# Antibody substitutions against a Bacillales UPF0346 protein

The target is the UPF0346 protein AMD00_10415 from Bacillales.

Target sequence: MNQSFYSYVQTFRGGGKNDEKSMFAEAAFHDHSFPKQSTDFHILSRYIEEKVDEEMSARVFDELWYLYELKYN

Starting antibody Fv, numbered sequentially along each chain: VH: QVQLQQSGAEVKKPGESLKISCEASGYDFNSSFIGWVRQMPGKGLEWMGIIYPGDSEIRYSPPFQGQVTITADRSITTAYLEWSSLKASDTAMYYCARQDFEQPFKGLDPWGQGTLVTVSS VL: DIQMTQSPDSLAVSLGERATINCESSQTLLNSARNKNYLAWYQQKPGQPPKLLISWGSTRESGVPDRFSGSGSGTSFTLTISSLQAEDVAVYYCQQTFSVIITFGQGTRLEIK

Here is the predicted structure of the unmutated complex.
Amino acid sequence: MNQSFYSYVQTFRGGGKNDEKSMFAEAAFHDHSFPKQSTDFHILSRYIEEKVDEEMSARVFDELWYLYELKYN
Amino acid sequence: QVQLQQSGAEVKKPGESLKISCEASGYDFNSSFIGWVRQMPGKGLEWMGIIYPGDSEIRYSPPFQGQVTITADRSITTAYLEWSSLKASDTAMYYCARQDFEQPFKGLDPWGQGTLVTVSS
Amino acid sequence: DIQMTQSPDSLAVSLGERATINCESSQTLLNSARNKNYLAWYQQKPGQPPKLLISWGSTRESGVPDRFSGSGSGTSFTLTISSLQAEDVAVYYCQQTFSVIITFGQGTRLEIK
């Protein structure tokens, strides 16, 4: 079963305001431009860098990406 | 000071079980990955697999899938590598190494001192 | 899997001379959005575990002498030792750091001529 990065990230929603991965997930949910179908690191990494959203930092993206890859790749 | 301390050398016979350990200190064990690397005598480095102790997620290199078991015990900050039935071809040096969760693309640092496993009849 | 190939398999270099070790990957390791190469270099001296020397293709780790440098980008990378010392006798490995399926080069044995 193919799981998009976006779909994996949404499993982190509902955490506290001090949970950086939960805050990333909420920001991505409310971002209508987020590449929801993508499984491509380079597409997603470029989007995060160009978006410049404090709630979707490159550091938290790298953490979530690595967990996503560990689980599904 | 981030350190990985491995269990001592082992001399075993084919068919015996073995569990070797890698004890981590000086960092939050739940916020790093622990990988295992085999080095057969006179050969290069072979990645065996990795565990994320935070949720116990594991990935094996295909040749090692089903051949070894990687586990972790968060209460004593220790990762393990286990064989249910050793073969002579398992004779090698085994290293554990840390991959920082916040900088996963940096590389492996530090490495444990290694555990030499000798399997012979 | 990302295949990593080193060359040469071994080399002998006179003390004080330059040593050059090459590493090729089967796919690009460059993240162009960050201008970062996901490539590491390790040194393994006899009887010791590997030691991380270079991160991100060219960033020297703390405590690593200035004579070690990493260069290259994309699929082709080089480790250079500008003035070989006796203590540099070791096997050197490159590693792609991008994938959770970690792969190393086969290693390059460096000896004193």

All structures and binding effects described here come from computation, and none has been measured.

1. VL Y38->L + VL F98->Y is predicted to be deleterious relative to the starting design, which remains the template. Both original rings, one in CDR-L1 and the other in CDR-L3, rest against the target's F41. Leucine takes away one aromatic surface, while tyrosine adds a polar hydroxyl to the other. Either could disturb the packing around F41, but the variant has no reliable modelled complex, and the two effects cannot be separated.

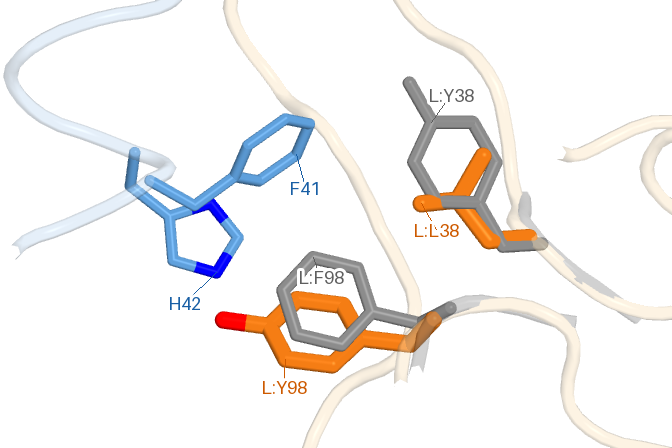
VL Y38->L + VL F98->Y near target F41 and H42, with old side chains in gray, new ones in orange and target residues in blue. Dashes in these pictures mark polar contacts in a single prediction; the text counts only contacts that most of the models share.

2. VL R34->Y is predicted to be strongly damaging and is dropped. In the template, this CDR-L1 arginine lies against target E49 and forms salt bridges with both E49 and D62. Tyrosine is large and can donate a hydrogen bond, but it has no positive charge to offer two carboxylates. The variant cannot be placed on the target with confidence, so the loss of those bridges is a likely explanation only.

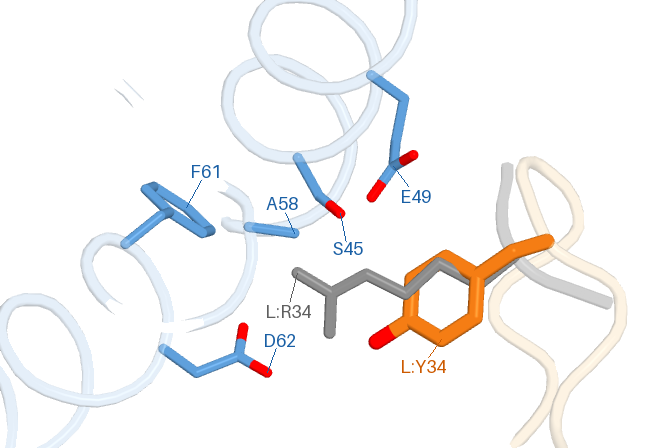
VL R34->Y laid onto the template's pose, with target S45, E49, A58, F61 and D62.

3. For VH E102->D, the prediction is neutral, and the template keeps its glutamate. This CDR-H3 residue sits close to the like charge of target E63. Aspartate, one carbon shorter, gains a salt bridge with the target's R59 but still has E63 as a neighbor. The new attraction apparently adds little while an acid remains next to an acid.

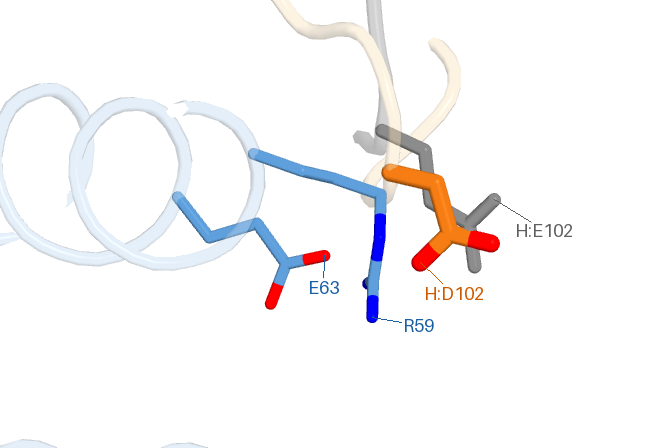
VH E102->D beside target R59 and E63.

4. VH Y52->R + VL F98->M is predicted to be tolerated, with no gain that would change the template. In CDR-H2, arginine lies against target L67 as the tyrosine did, plausibly using the hydrocarbon part of its side chain. Methionine gives up the phenylalanine's contact with target F41 and only grazes H42 and E69. Elsewhere, VH F105 loses its packing against target Y66. Neither original ring seems indispensable in this combination, although opposing effects could be cancelling.

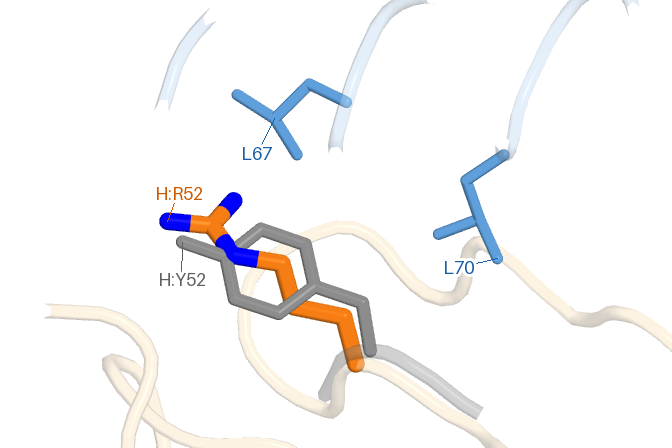
VH Y52->R with target L67 and L70.

5. VL R34->T is predicted to be severely deleterious, so the arginine stays. Threonine is short and uncharged, and it cannot reproduce the salt bridges to target E49 and D62. No trustworthy pose emerges for this variant. With a large neutral residue and a small one both faring poorly, the natural inference is that this site calls for a positive charge with long reach.

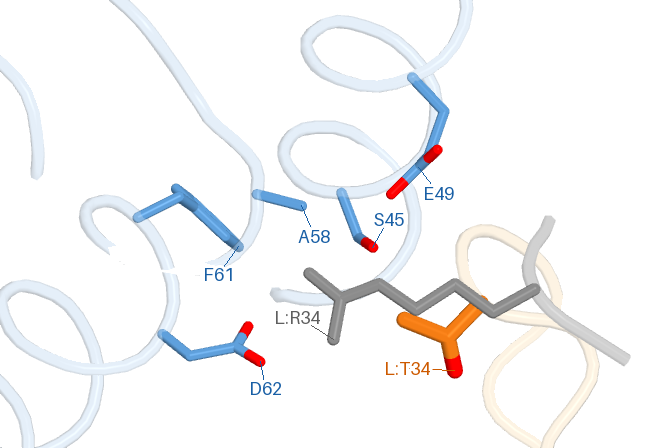
VL R34->T superimposed on the template's pose, with target S45, E49, A58, F61 and D62.

6. VL F98->W comes out as neutral in the prediction and is not adopted. The larger ring keeps the contact with target F41 and extends to H42, while VH E102 picks up a salt bridge with the target's R59. There seems to be room for tryptophan at this part of the interface, but the added contacts bring no clear benefit.

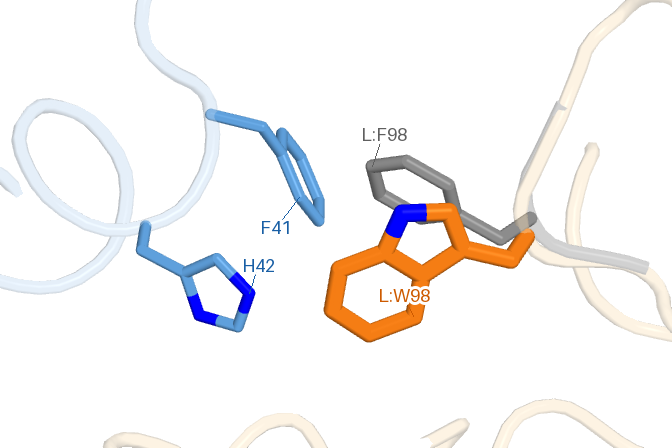
VL F98->W next to target F41 and H42.

7. VH F101->W is predicted to be damaging, and the template is unchanged. The original CDR-H3 phenylalanine lies across target E63 and L67, a surface that is partly charged and partly hydrophobic. Tryptophan may be too bulky for that spot, or may shield the E63 carboxylate from water. The modelled complex is too uncertain to show whether either happens.

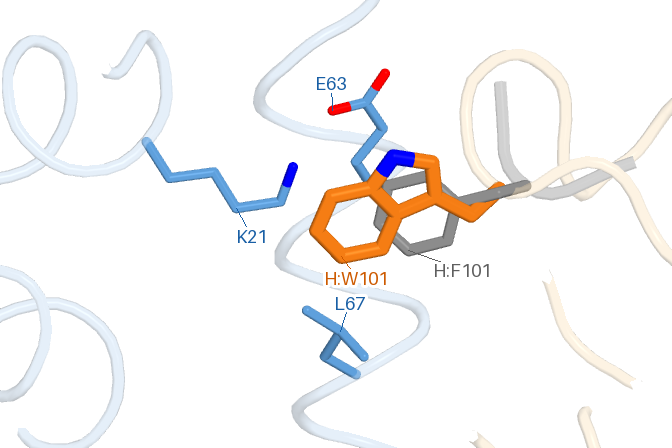
VH F101->W with target K21, E63 and L67.

8. The pair VH E57->R + VL V100->Y is predicted to be strongly deleterious and is set aside. In the template, VH E57 in CDR-H2 rests on target L70 and K71, and VL V100 in CDR-L3 fits against target Y66 and E69. Arginine would bring a positive charge near a lysine, and tyrosine would put a large ring where a compact side chain sits. Repulsion and crowding are both plausible, but with no dependable pose and two substitutions at once, neither can be singled out.

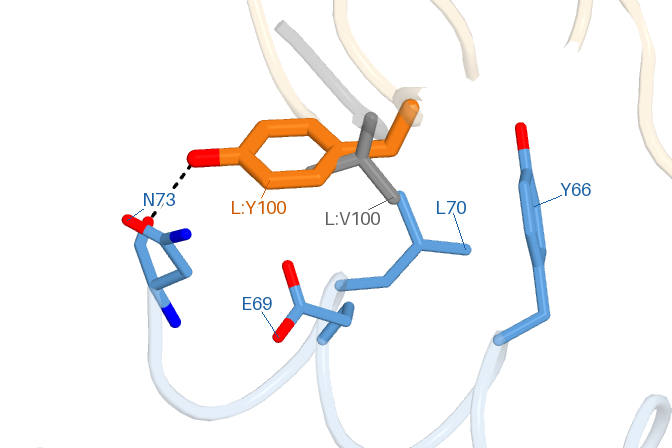
VL V100->Y with target Y66, E69, L70 and N73.

9. VL S32->Q is predicted to be neutral, leaving serine in the template. This CDR-L1 residue only brushes target R46, and the longer glutamine does the same. The position appears peripheral enough to accept another uncharged polar side chain without gaining anything from it.

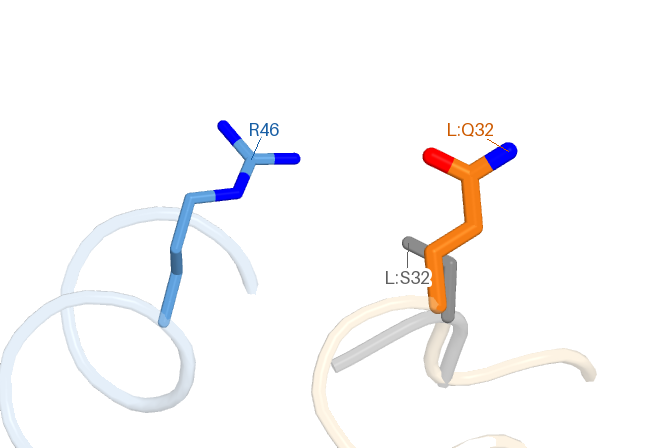
VL S32->Q near target R46.

10. VH F33->L is predicted to be beneficial, and this variant becomes the template. The CDR-H1 phenylalanine packs against target Y66 and L70, whereas leucine keeps only the contact with Y66. A lost contact does not by itself explain an improvement. One possibility is that the smaller hydrophobic side chain lets the surrounding loops settle more comfortably against the target helix.

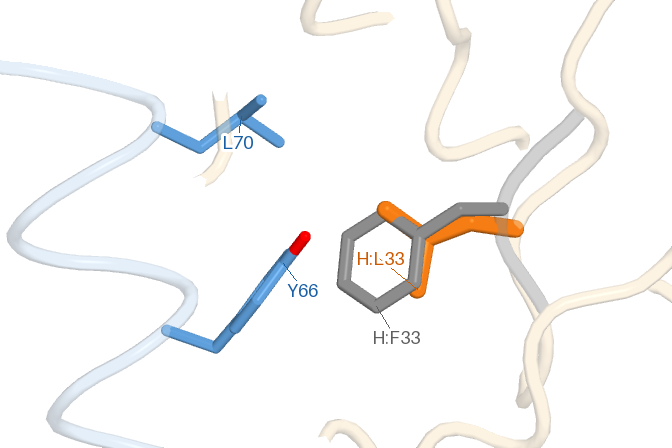
VH F33->L with target Y66 and L70.

11. VL S32->E + VL A33->T is predicted to be highly damaging and is not carried forward. In the current template, VL S32 forms a hydrogen bond with target R46, and VL A33 sits against R46 and E49. Glutamate might be expected to pair with the arginine, but it also adds negative charge to a loop that faces E49. Threonine introduces a branched side chain where only a methyl group sat. The variant lacks a convincing pose, so either substitution, or both, could be responsible.

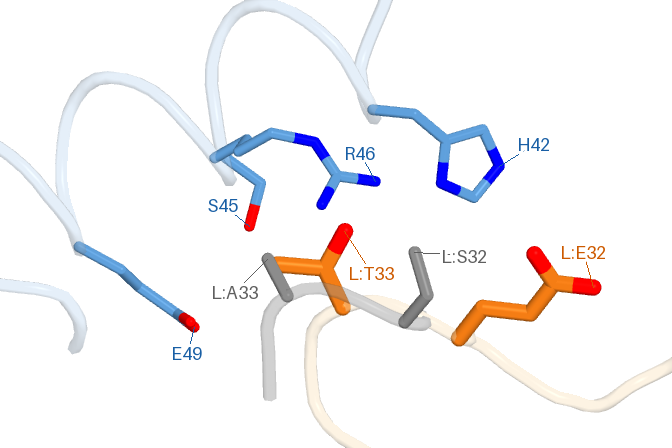
VL S32->E + VL A33->T with target H42, S45, R46 and E49.

12. VH Y52->L + VH P104->A is predicted to be deleterious, so both original residues stay. VH Y52 covers target L67, and VH P104 in CDR-H3 presses against target D62 and Y66. Alanine offers less surface than proline and frees the loop backbone, while leucine may not reach as far as tyrosine or the previously tolerated arginine. These remain guesses, because the pose is uncertain and neither substitution is tested alone.

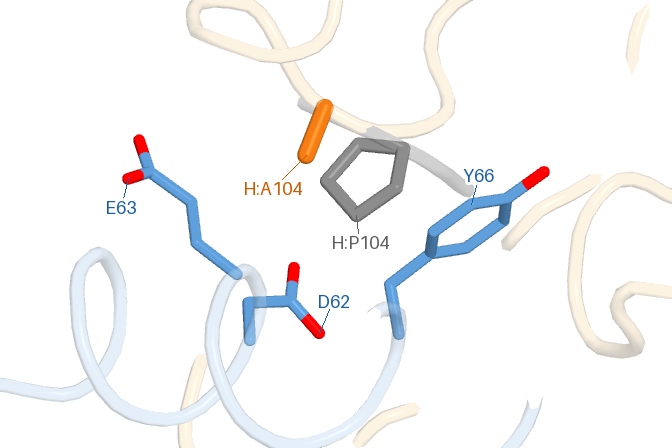
VH P104->A with target D62, E63 and Y66.

13. VH F101->S is predicted to be strongly advantageous and joins VH L33 in the new template. The phenylalanine it replaces touches target K21, E63 and L67. Serine gives up K21 and L67, but stays against E63 and forms a hydrogen bond with it. Nearby, VH E102 gains a salt bridge with the target's R59 and comes close to the like charge of E20, while VL S32 loses its hydrogen bond to target R46 and VL A33 its contact with E49. Taken with the tryptophan result, this suggests that a small polar partner suits E63 better than an aromatic cover.

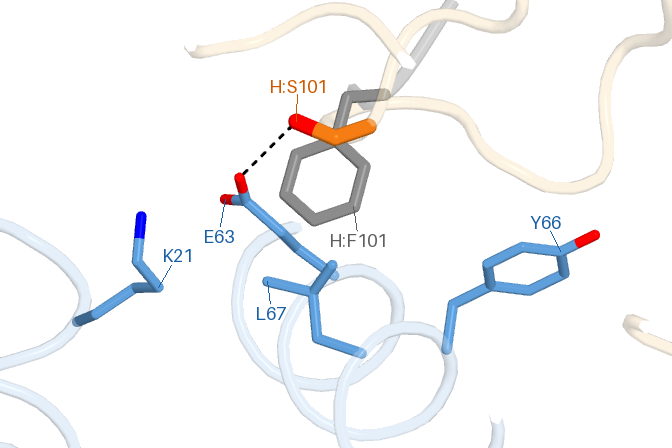
VH F101->S with target K21, E63, Y66 and L67.

14. On its own, VL F98->Y is predicted to be deleterious, and phenylalanine is retained. Tyrosine still packs against target F41, and VH R59 gains a contact with target L70, so the contacts give no obvious reason for the decline. Since tryptophan and, in a pair, methionine are tolerated on the starting template, the hydroxyl is a likelier cause than size. This substitution may also contribute to the first variant's result, which leaves the effect of VL Y38->L unknown.

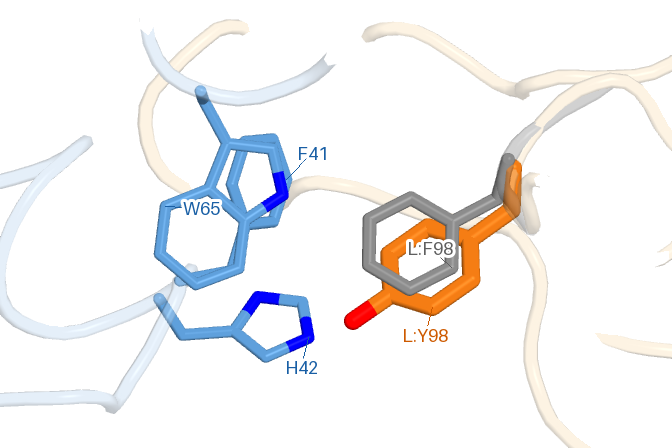
VL F98->Y with target F41, H42 and W65.

15. VH E57->S + VH E102->R is predicted to be advantageous, and both substitutions enter the template. Serine keeps the contacts with target L70 and K71 but loses the salt bridge that glutamate makes with K71 in the preceding template. At VH 102, arginine removes an acid from the vicinity of target E20 and E63, gives up the bridge to the target's R59, and only skims R59 and E63. Relief of charge repulsion may outweigh the lost bridges, though the benefit cannot be assigned to either substitution alone.

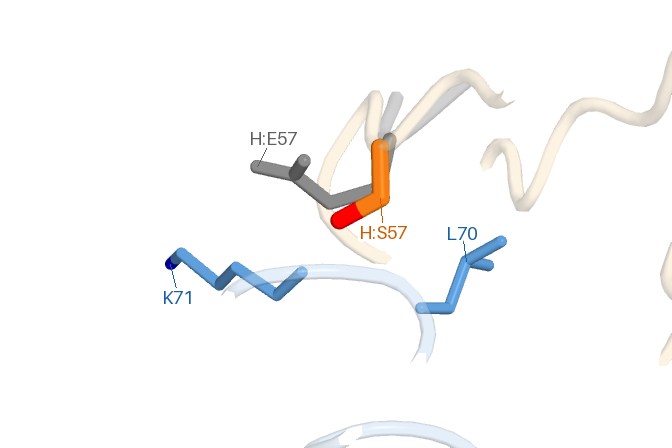
VH E57->S with target L70 and K71.

The best design overall carries VH F33->L + VH E57->S + VH F101->S + VH E102->R, with VL unchanged. Its predicted binding is much better than that of the starting design, and its interface is modelled with confidence.

Final sequence: VH: QVQLQQSGAEVKKPGESLKISCEASGYDFNSSLIGWVRQMPGKGLEWMGIIYPGDSSIRYSPPFQGQVTITADRSITTAYLEWSSLKASDTAMYYCARQDSRQPFKGLDPWGQGTLVTVSS VL: DIQMTQSPDSLAVSLGERATINCESSQTLLNSARNKNYLAWYQQKPGQPPKLLISWGSTRESGVPDRFSGSGSGTSFTLTISSLQAEDVAVYYCQQTFSVIITFGQGTRLEIK

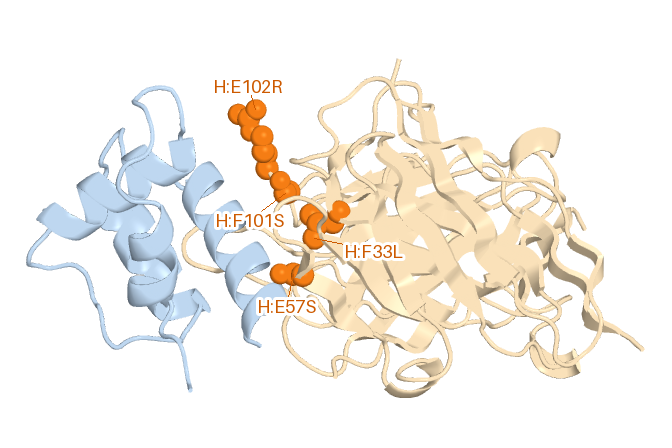
The whole final complex, with the target in pale blue, the antibody in pale orange and side chains that differ from the start as orange spheres.

The predictions favor a binder that combines hydrophobic packing around the target's Y66 and F41 with polar partners for its acidic residues. Target Y66 is surrounded by VH L33, Q99, P104 and F105 and by VL V100, with VH Q99 also supplying a hydrogen bond, and leucine is preferred to phenylalanine at VH 33. Target F41 is met by the rings of VH F105, VL Y38 and VL F98. Farther along the Y66 helix, VH Y52 covers L67, VH S57 touches L70 and K71, and VH R59 hydrogen bonds to the backbone of E69 and L70. VL N31 adds a hydrogen bond to target S45.

The clearest predicted preferences are an arginine at VL 34 to bridge target E49 and D62, and a small hydrogen bond donor at VH 101 to meet target E63. Replacing the acids at VH 57 and 102 with serine and arginine is favored as a pair. The predictions argue against neutral residues at VL 34, bulky rings at VH 101 and tyrosine at VL 98. They also suggest caution with enlarging VL A33 or V100, or replacing VH P104, although those substitutions appear only in combinations.